Engineer: The target is an ArsR family DNA-binding transcriptional regulator from Pseudomonadota, possibly just one domain of it: MKIDLESMQTAADDASELLKALANRHRLLILCQLIESEKSVGQLAEFLGIRDSTVSQHLALLRRDRLIAGRRDGQTIWYRIESEPARSVLSVLYKSFCEPRAAKGTATLADGPSAGNRASGRRKVTQD

The starting design is a 63-residue minibinder: SIFEEYIRQLEDLAREAERRGKPVLRELIRAFVDGLKENGDESPEFLRFIKALIREFRRHLYQ

Structure prediction before any mutation:
Amino acid sequence: MKIDLESMQTAADDASELLKALANRHRLLILCQLIESEKSVGQLAEFLGIRDSTVSQHLALLRRDRLIAGRRDGQTIWYRIESEPARSVLSVLYKSFCEPRAAKGTATLADGPSAGNRASGRRKVTQD
Amino acid sequence: SIFEEYIRQLEDLAREAERRGKPVLRELIRAFVDGLKENGDESPEFLRFIKALIREFRRHLYQ
């Protein structure tokens, strides 16, 4: 089946936005998490070990480029990957770089002194 | 560096896409290269991601 020129140009624009988005480590990790399931800002911030406001800025960029969409459920917005071509590409790449989280968590620079350890510490503090 | 080598491989793939009459693929590779040059991260896991994407671009180019 041949893609007509109009469809090919539209798909290329969406794919170009995906490739630009993937050239940033935080946005790459956000998209990896959204392959697994819908996520809130708080869940993504906890996983990445960065501030909610920083995650929100990345999500705003991804939403502007139509790579993700949010659905409101009460006071929480749940984000998901909106573009099916983007989901397909990310699913192929997910096995190669997203899945060995345990090995990554012990050695990565992003999980260094404080960012990764906040998730562990929060479990202790939630009761008080 | 490995990052610079991957950039060079991507640029070569973009030129080959143009020679093969695949302007959409060339534009996609260029967009990624431009993003890498602006945001550049040489951590091992990000380098693995770049390598995986190079592999996928080659597949589409030569198949």

Where do they meet?

Analyst: All structures and binding effects here are computational predictions, with no experimental measurements behind them. The site is mostly helical. Binder helix 2 lays V24, L28, A31, F32 and L36 along target A12, A15, S16, L19 and A23. From helix 3, binder F46 meets target A23, R25 and L28, binder F49 meets target L22, L28, L93 and F97, and binder L53 and F57 rest on target L19. In the connecting loop, binder D41 touches target R25.

Engineer: Substitutions are always in the binder, and each mutant is compared with the incumbent, the best design so far. What does H60K do?

Analyst: It ranks worse, so the starting design stays. Neither histidine nor lysine keeps a steady hold on the target from this helix 3 position, and the contacts leave the drop unexplained.

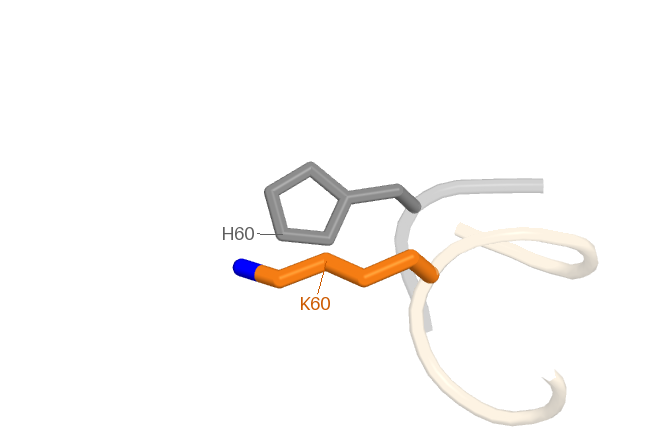
H60K, with the old side chain gray and the new one orange; target residues, blue in close-ups, are too distant to appear. Each close-up shows one of several predicted models, with close polar atoms joined by dashes; a bond that most other predictions lack is treated as absent in the text.

Engineer: What about A52L with L53M, in helix 3?

Analyst: Predicted affinity rises, and this becomes the incumbent. Alanine 52 only grazes target L93, whereas leucine lies against target S96 and F97. Position 53 trades its packing on target L19 for light contact with target L19 and L93. Binder E45 also gains a salt bridge to target R101. The longer nonpolar reach at 52 may help, but neither substitution is tested alone.

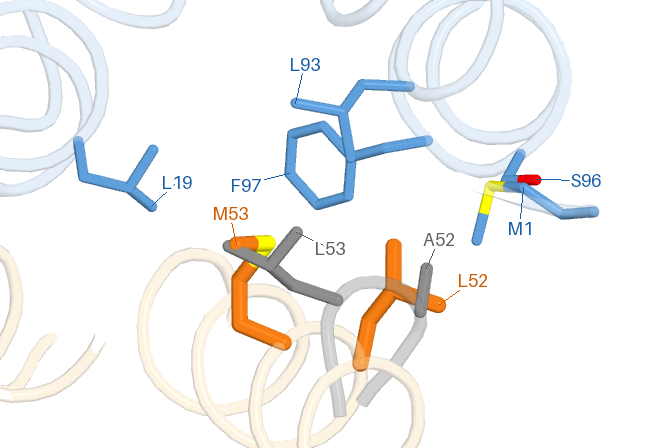
A52L and L53M with target M1, L19, L93, S96 and F97.

Engineer: And Y6L, in helix 1?

Analyst: It ranks about level and is not kept. Neither side chain has a lasting target contact, which fits a position outside the interface.

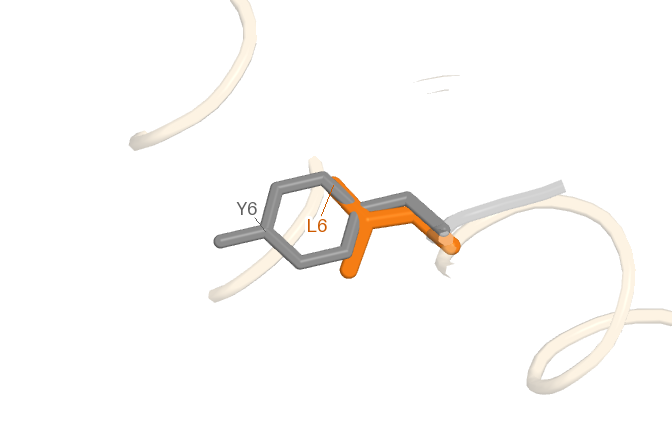
Y6L, with no target residue near enough to draw.

Engineer: How does E56V fare?

Analyst: Predicted affinity hardly moves, so glutamate stays in helix 3. It rests against target M1, a contact valine lacks. Binder N39 also loses its hydrogen bonds to target N24 and the backbone of target A23, suggesting that these contacts add little overall.

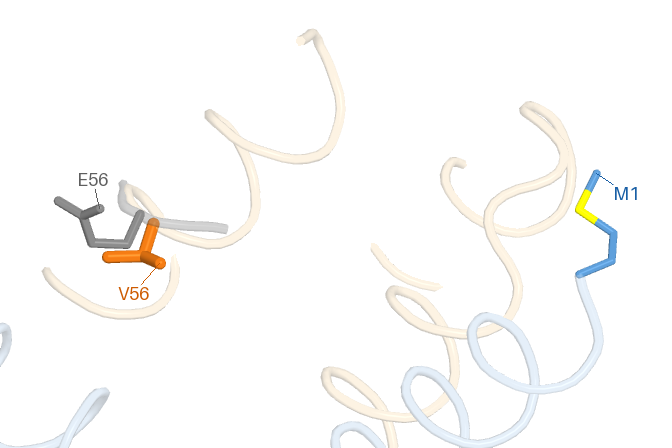
E56V beside target M1.

Engineer: Suppose N39L in the loop is paired with R48E in helix 3.

Analyst: That mutant scores far below the incumbent. Leucine cannot make the side-chain hydrogen bonds of asparagine, which reaches target A23 and N24. Binder R48 sits near the like charge of target R101, so glutamate looks reasonable there, but the mutant has no reliable placement to inspect. Since E56V loses the same hydrogen bonds without penalty, their loss alone is a doubtful explanation.

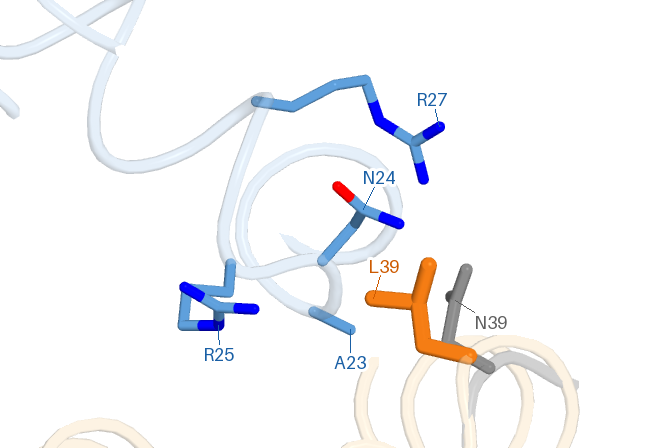
N39L with target A23, N24, R25 and R27.

Engineer: What happens with F57V?

Analyst: It is predicted to destabilize the complex and is dropped. Phenylalanine reaches from helix 3 to target L19, while valine makes no steady contact. Being nonpolar is apparently insufficient here without the reach.

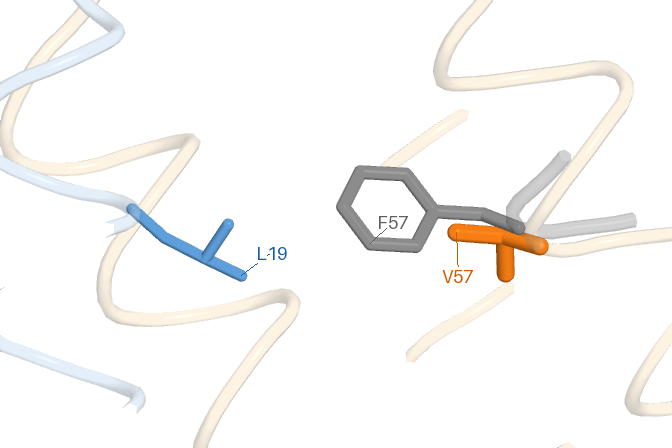
F57V beside target L19.

Engineer: And G40K, in the loop?

Analyst: It ranks better and is carried forward. Neither residue holds on to the target itself. Nearby, binder E38 gains a salt bridge to target K20 and binder S43 a hydrogen bond to target R25, while binder N39 loses its hydrogen bonds. Replacing a flexible glycine may favor a different loop shape, helping indirectly.

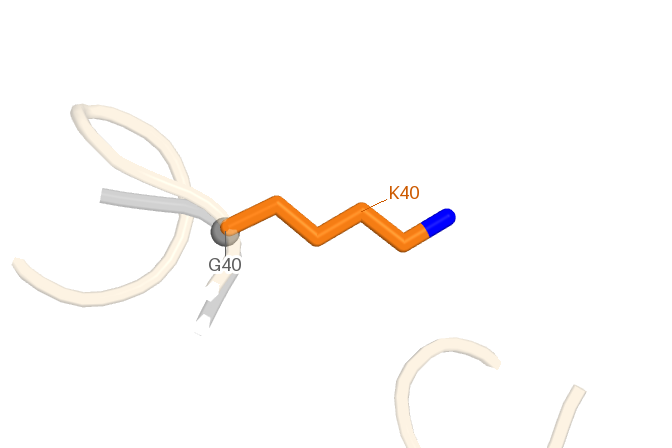
G40K, with no target residue in drawing range.

Engineer: What comes of L28V, E45R and F46N together?

Analyst: Predicted affinity falls sharply. In the incumbent, binder L28 covers target A15 and L19, binder E45 touches target F97 and pairs with target R101, and binder F46 lies across target A23, N24, R25 and L28. The mutant cannot be placed with confidence. Reversing a paired charge and removing an aromatic ring are both plausible costs, though their shares are unknown.

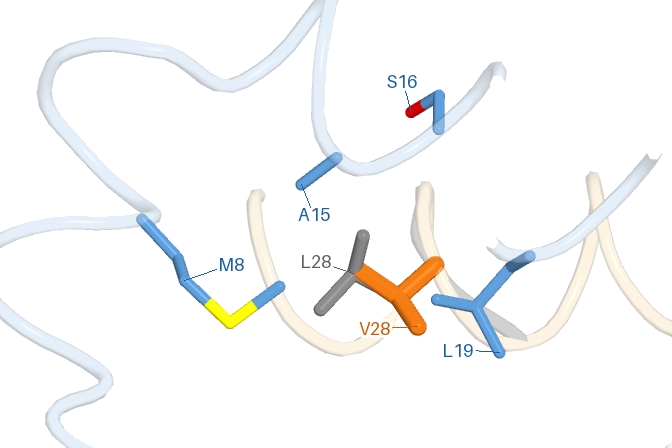
L28V with target M8, A15, S16 and L19.

Engineer: How about G35A in helix 2 with F46Y in helix 3?

Analyst: The pair ranks far worse, and its binding geometry is uncertain. Glycine 35 just brushes target K20 and A23, while phenylalanine 46 fits against the patch around target R25. An added methyl or hydroxyl could crowd those places, and either might be responsible.

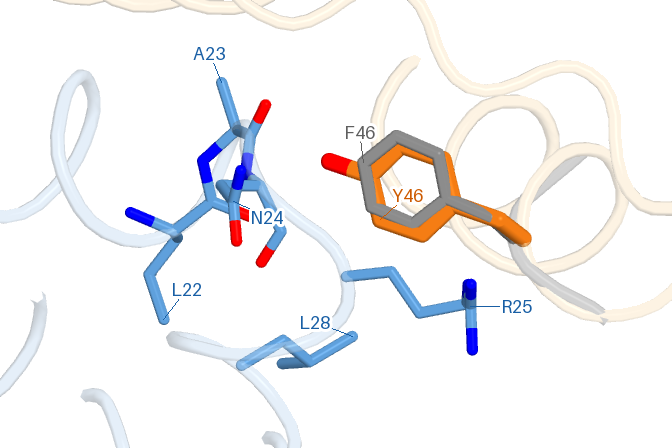
F46Y with target L22, A23, N24, R25 and L28.

Engineer: And L28V combined with F57E?

Analyst: It scores far below the incumbent. Valine 28 keeps leucine's contacts with target A15 and L19, but glutamate 57 loses the ring's contact with target L19. Binder E38 loses its salt bridge, although binder N39 regains a hydrogen bond to target N24. Given F57V, I suspect position 57, where a charge is a poor partner for leucine, but L28V may contribute.

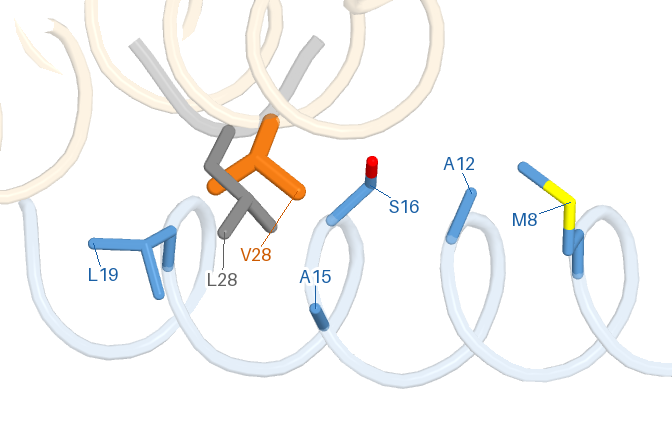
L28V with target M8, A12, A15, S16 and L19.

Engineer: What do L28D and F32S do in helix 2?

Analyst: They are predicted to destabilize the complex greatly. Leucine 28 and phenylalanine 32 together cover target A15, L19 and A23. No dependable arrangement emerges for the mutant, but a carboxylate and a small hydroxyl side chain would be expected to cover that nonpolar strip poorly.

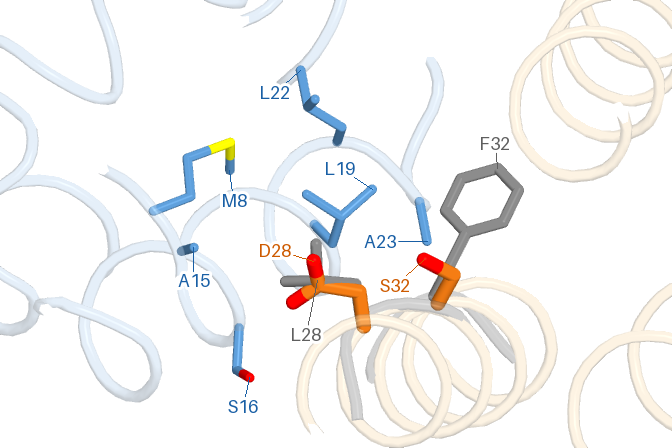
L28D and F32S with target A15, S16, L19, L22 and A23.

Engineer: What about F46D by itself?

Analyst: Predicted affinity falls steeply. Of the ring's contacts with target A23, N24, R25 and L28, aspartate retains only R25. The salt bridges from binder E38 to target K20 and binder D41 to target R25 also disappear. This isolates position 46: despite the neighboring arginine, broad packing seems more valuable than an opposite charge.

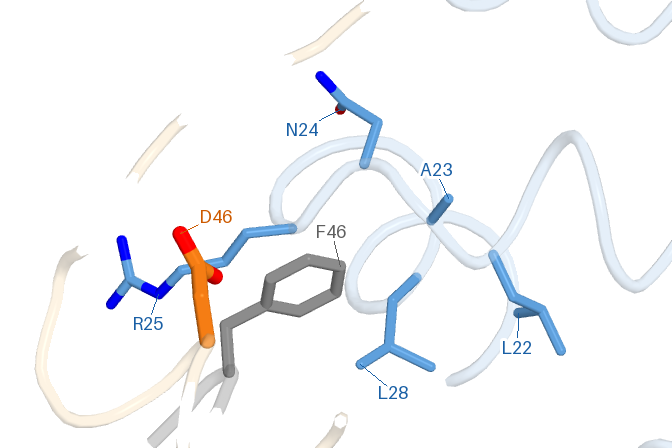
F46D with target L22, A23, N24, R25 and L28.

Engineer: And M53V?

Analyst: It ranks worse, so methionine stays. Methionine lightly touches target L19 and L93, and valine reaches only the latter, although binder L52 gains packing against target F97. The shorter reach may matter, as may the poorer fit of a beta-branched residue in a helix.

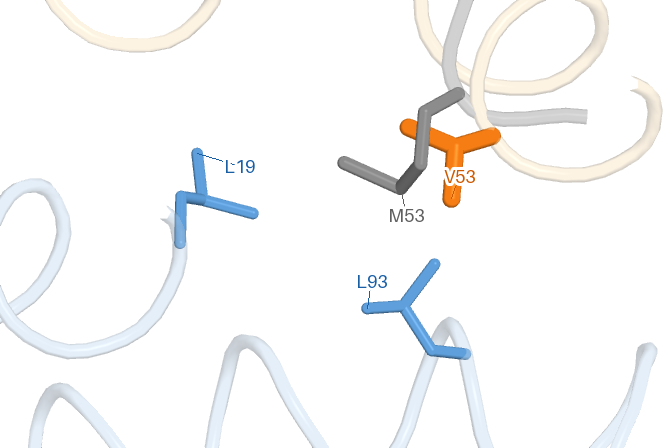
M53V with target L19 and L93.

Engineer: How does F32M with G35Y compare?

Analyst: It scores far below the incumbent and has no trustworthy docked position. It removes the ring lying on target L19 and A23 and puts a large one where glycine skims target K20 and A23. Lost packing and crowding are both possible, and the pair cannot separate them.

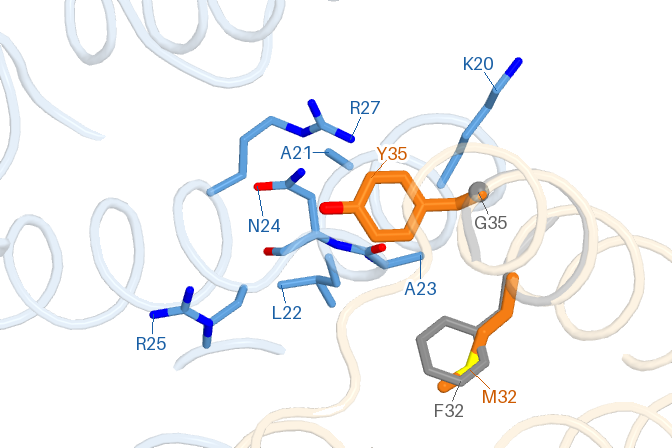
F32M and G35Y with target K20, L22, A23, N24 and R25.

Engineer: Take S43D with F46E.

Analyst: That ranks far worse. In the incumbent, loop residue S43 hydrogen-bonds to target R25, which binder F46 also lies against. Two acids might seem suited to that arginine, but the mutant's contacts cannot be reliably assigned. The result resembles F46D, so losing the ring could be enough to explain it.

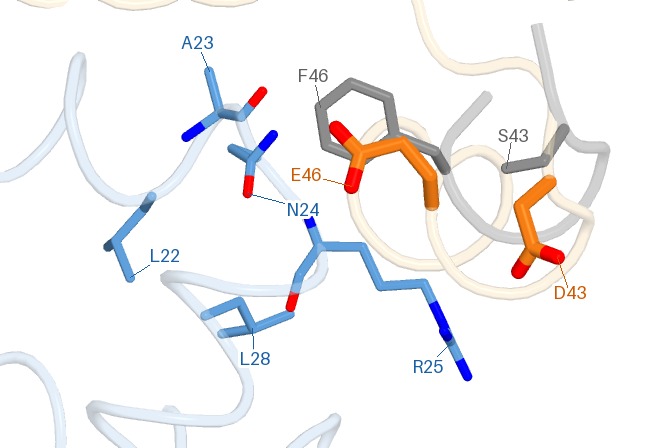
S43D and F46E with target L22, A23, N24, R25 and L28.

Engineer: What about L28A, V33A and H60R?

Analyst: Predicted affinity rises, and all three enter the incumbent. Histidine 60, which by now rests on target L5, gives way to an arginine that hydrogen-bonds to the backbone of target I3 and forms a salt bridge with target E6. Alanine 28 replaces leucine's packing with light touches on target L5, A15, S16 and L19, and binder F32 gains target L22. Position 33 has no steady contact either way. Arginine's long reach and hydrogen-bond donors plausibly suit the target's N-terminus, but the gain belongs to the combination.

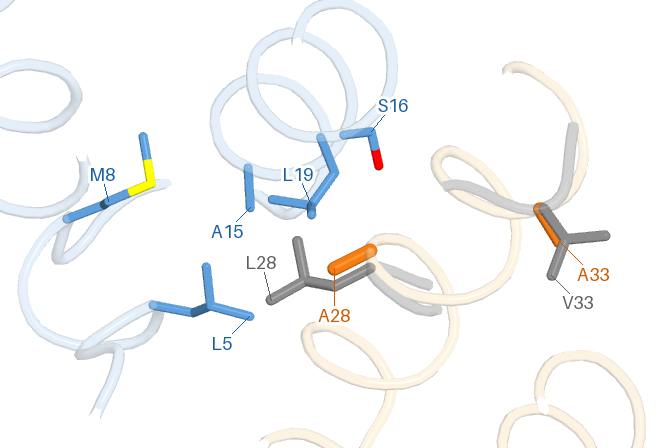
L28A and V33A with target L5, M8, A15, S16 and L19.

Engineer: And E27D, A31V and F57Y?

Analyst: The trio is predicted to destabilize the complex severely. In helix 2, the shorter aspartate loses glutamate's contact with target A12, and valine meets target K20 where alanine meets target S16. Tyrosine 57 only grazes target L19, and binder F32 loses its packing there too. Uncovering that leucine may be the cost, though no single substitution can be blamed.

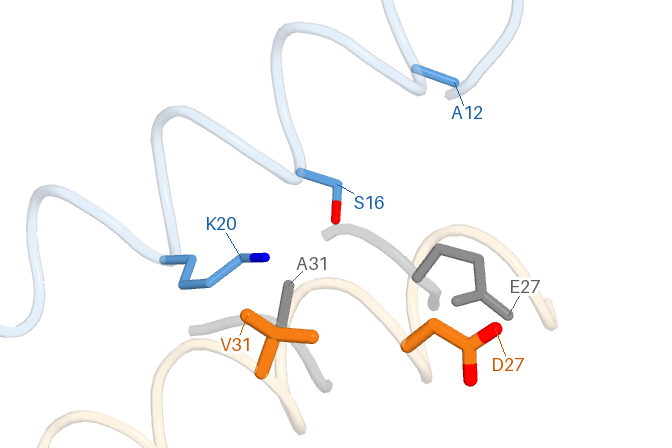
E27D and A31V with target A12, S16 and K20.

Engineer: What does F49L do?

Analyst: It ranks far worse. Phenylalanine reaches from helix 3 into a nonpolar cluster of target L22, L28, L93 and F97. With leucine, the binder has no convincing placement. The smaller side chain probably cannot span that cluster as the ring does.

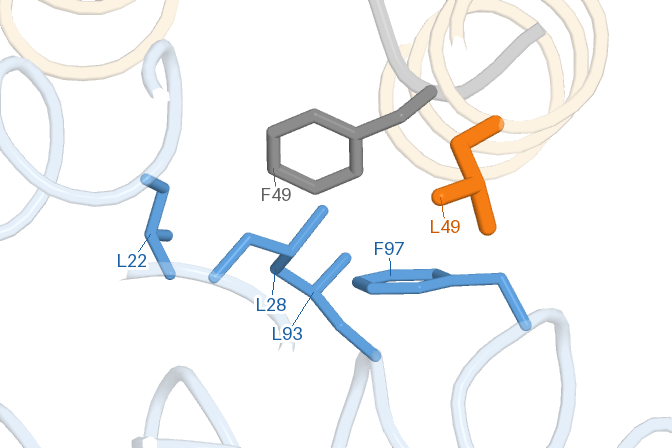
F49L with target L22, L28, L93 and F97.

Engineer: Which design comes out best overall?

Analyst: The one carrying L28A, V33A, G40K, A52L, L53M and H60R. It ranks far better than the start, with a confidently predicted interface: SIFEEYIRQLEDLAREAERRGKPVLREAIRAFADGLKENKDESPEFLRFIKLMIREFRRRLYQ

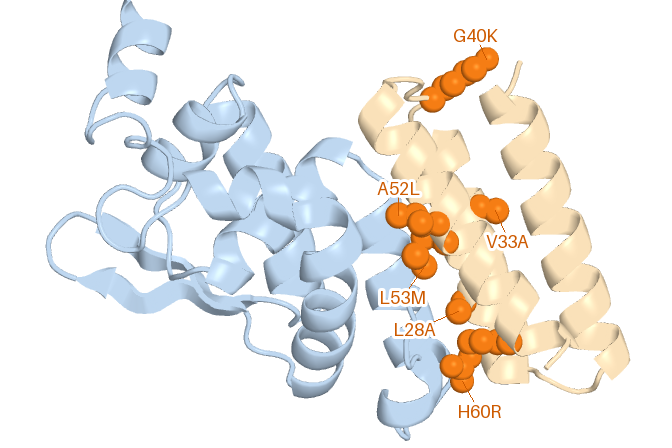
The final complex, with the target pale blue, the binder pale orange and side chains that differ from the start as orange spheres.

Engineer: So what does this target want from a binder?

Analyst: The predictions favor a core of phenylalanines: binder F46 across target A23, N24, R25 and L28, binder F49 among target L22, L28, L93 and F97, and binder F57 on target L19. Single substitutions support each. Binder F32 covers target L19, L22 and A23, though it is only changed in pairs. Methionine is preferred over valine at binder 53.

Around that core, they favor complementary polar groups: binder D41 and S43 at target R25, binder E45 at target R101, and binder R60 at target E6 and the I3 backbone. Arginine at 60 is supported only in combination, and lysine there ranks worse in the starting design. Lysine at binder 40 appears to help indirectly, and binder 28 can be as small as alanine in the final combination.

The predictions argue against shrinking the core rings or swapping them for polar residues, even beside an opposite charge. More tentatively, they disfavor enlarging binder G35 or leaving target L19 uncovered.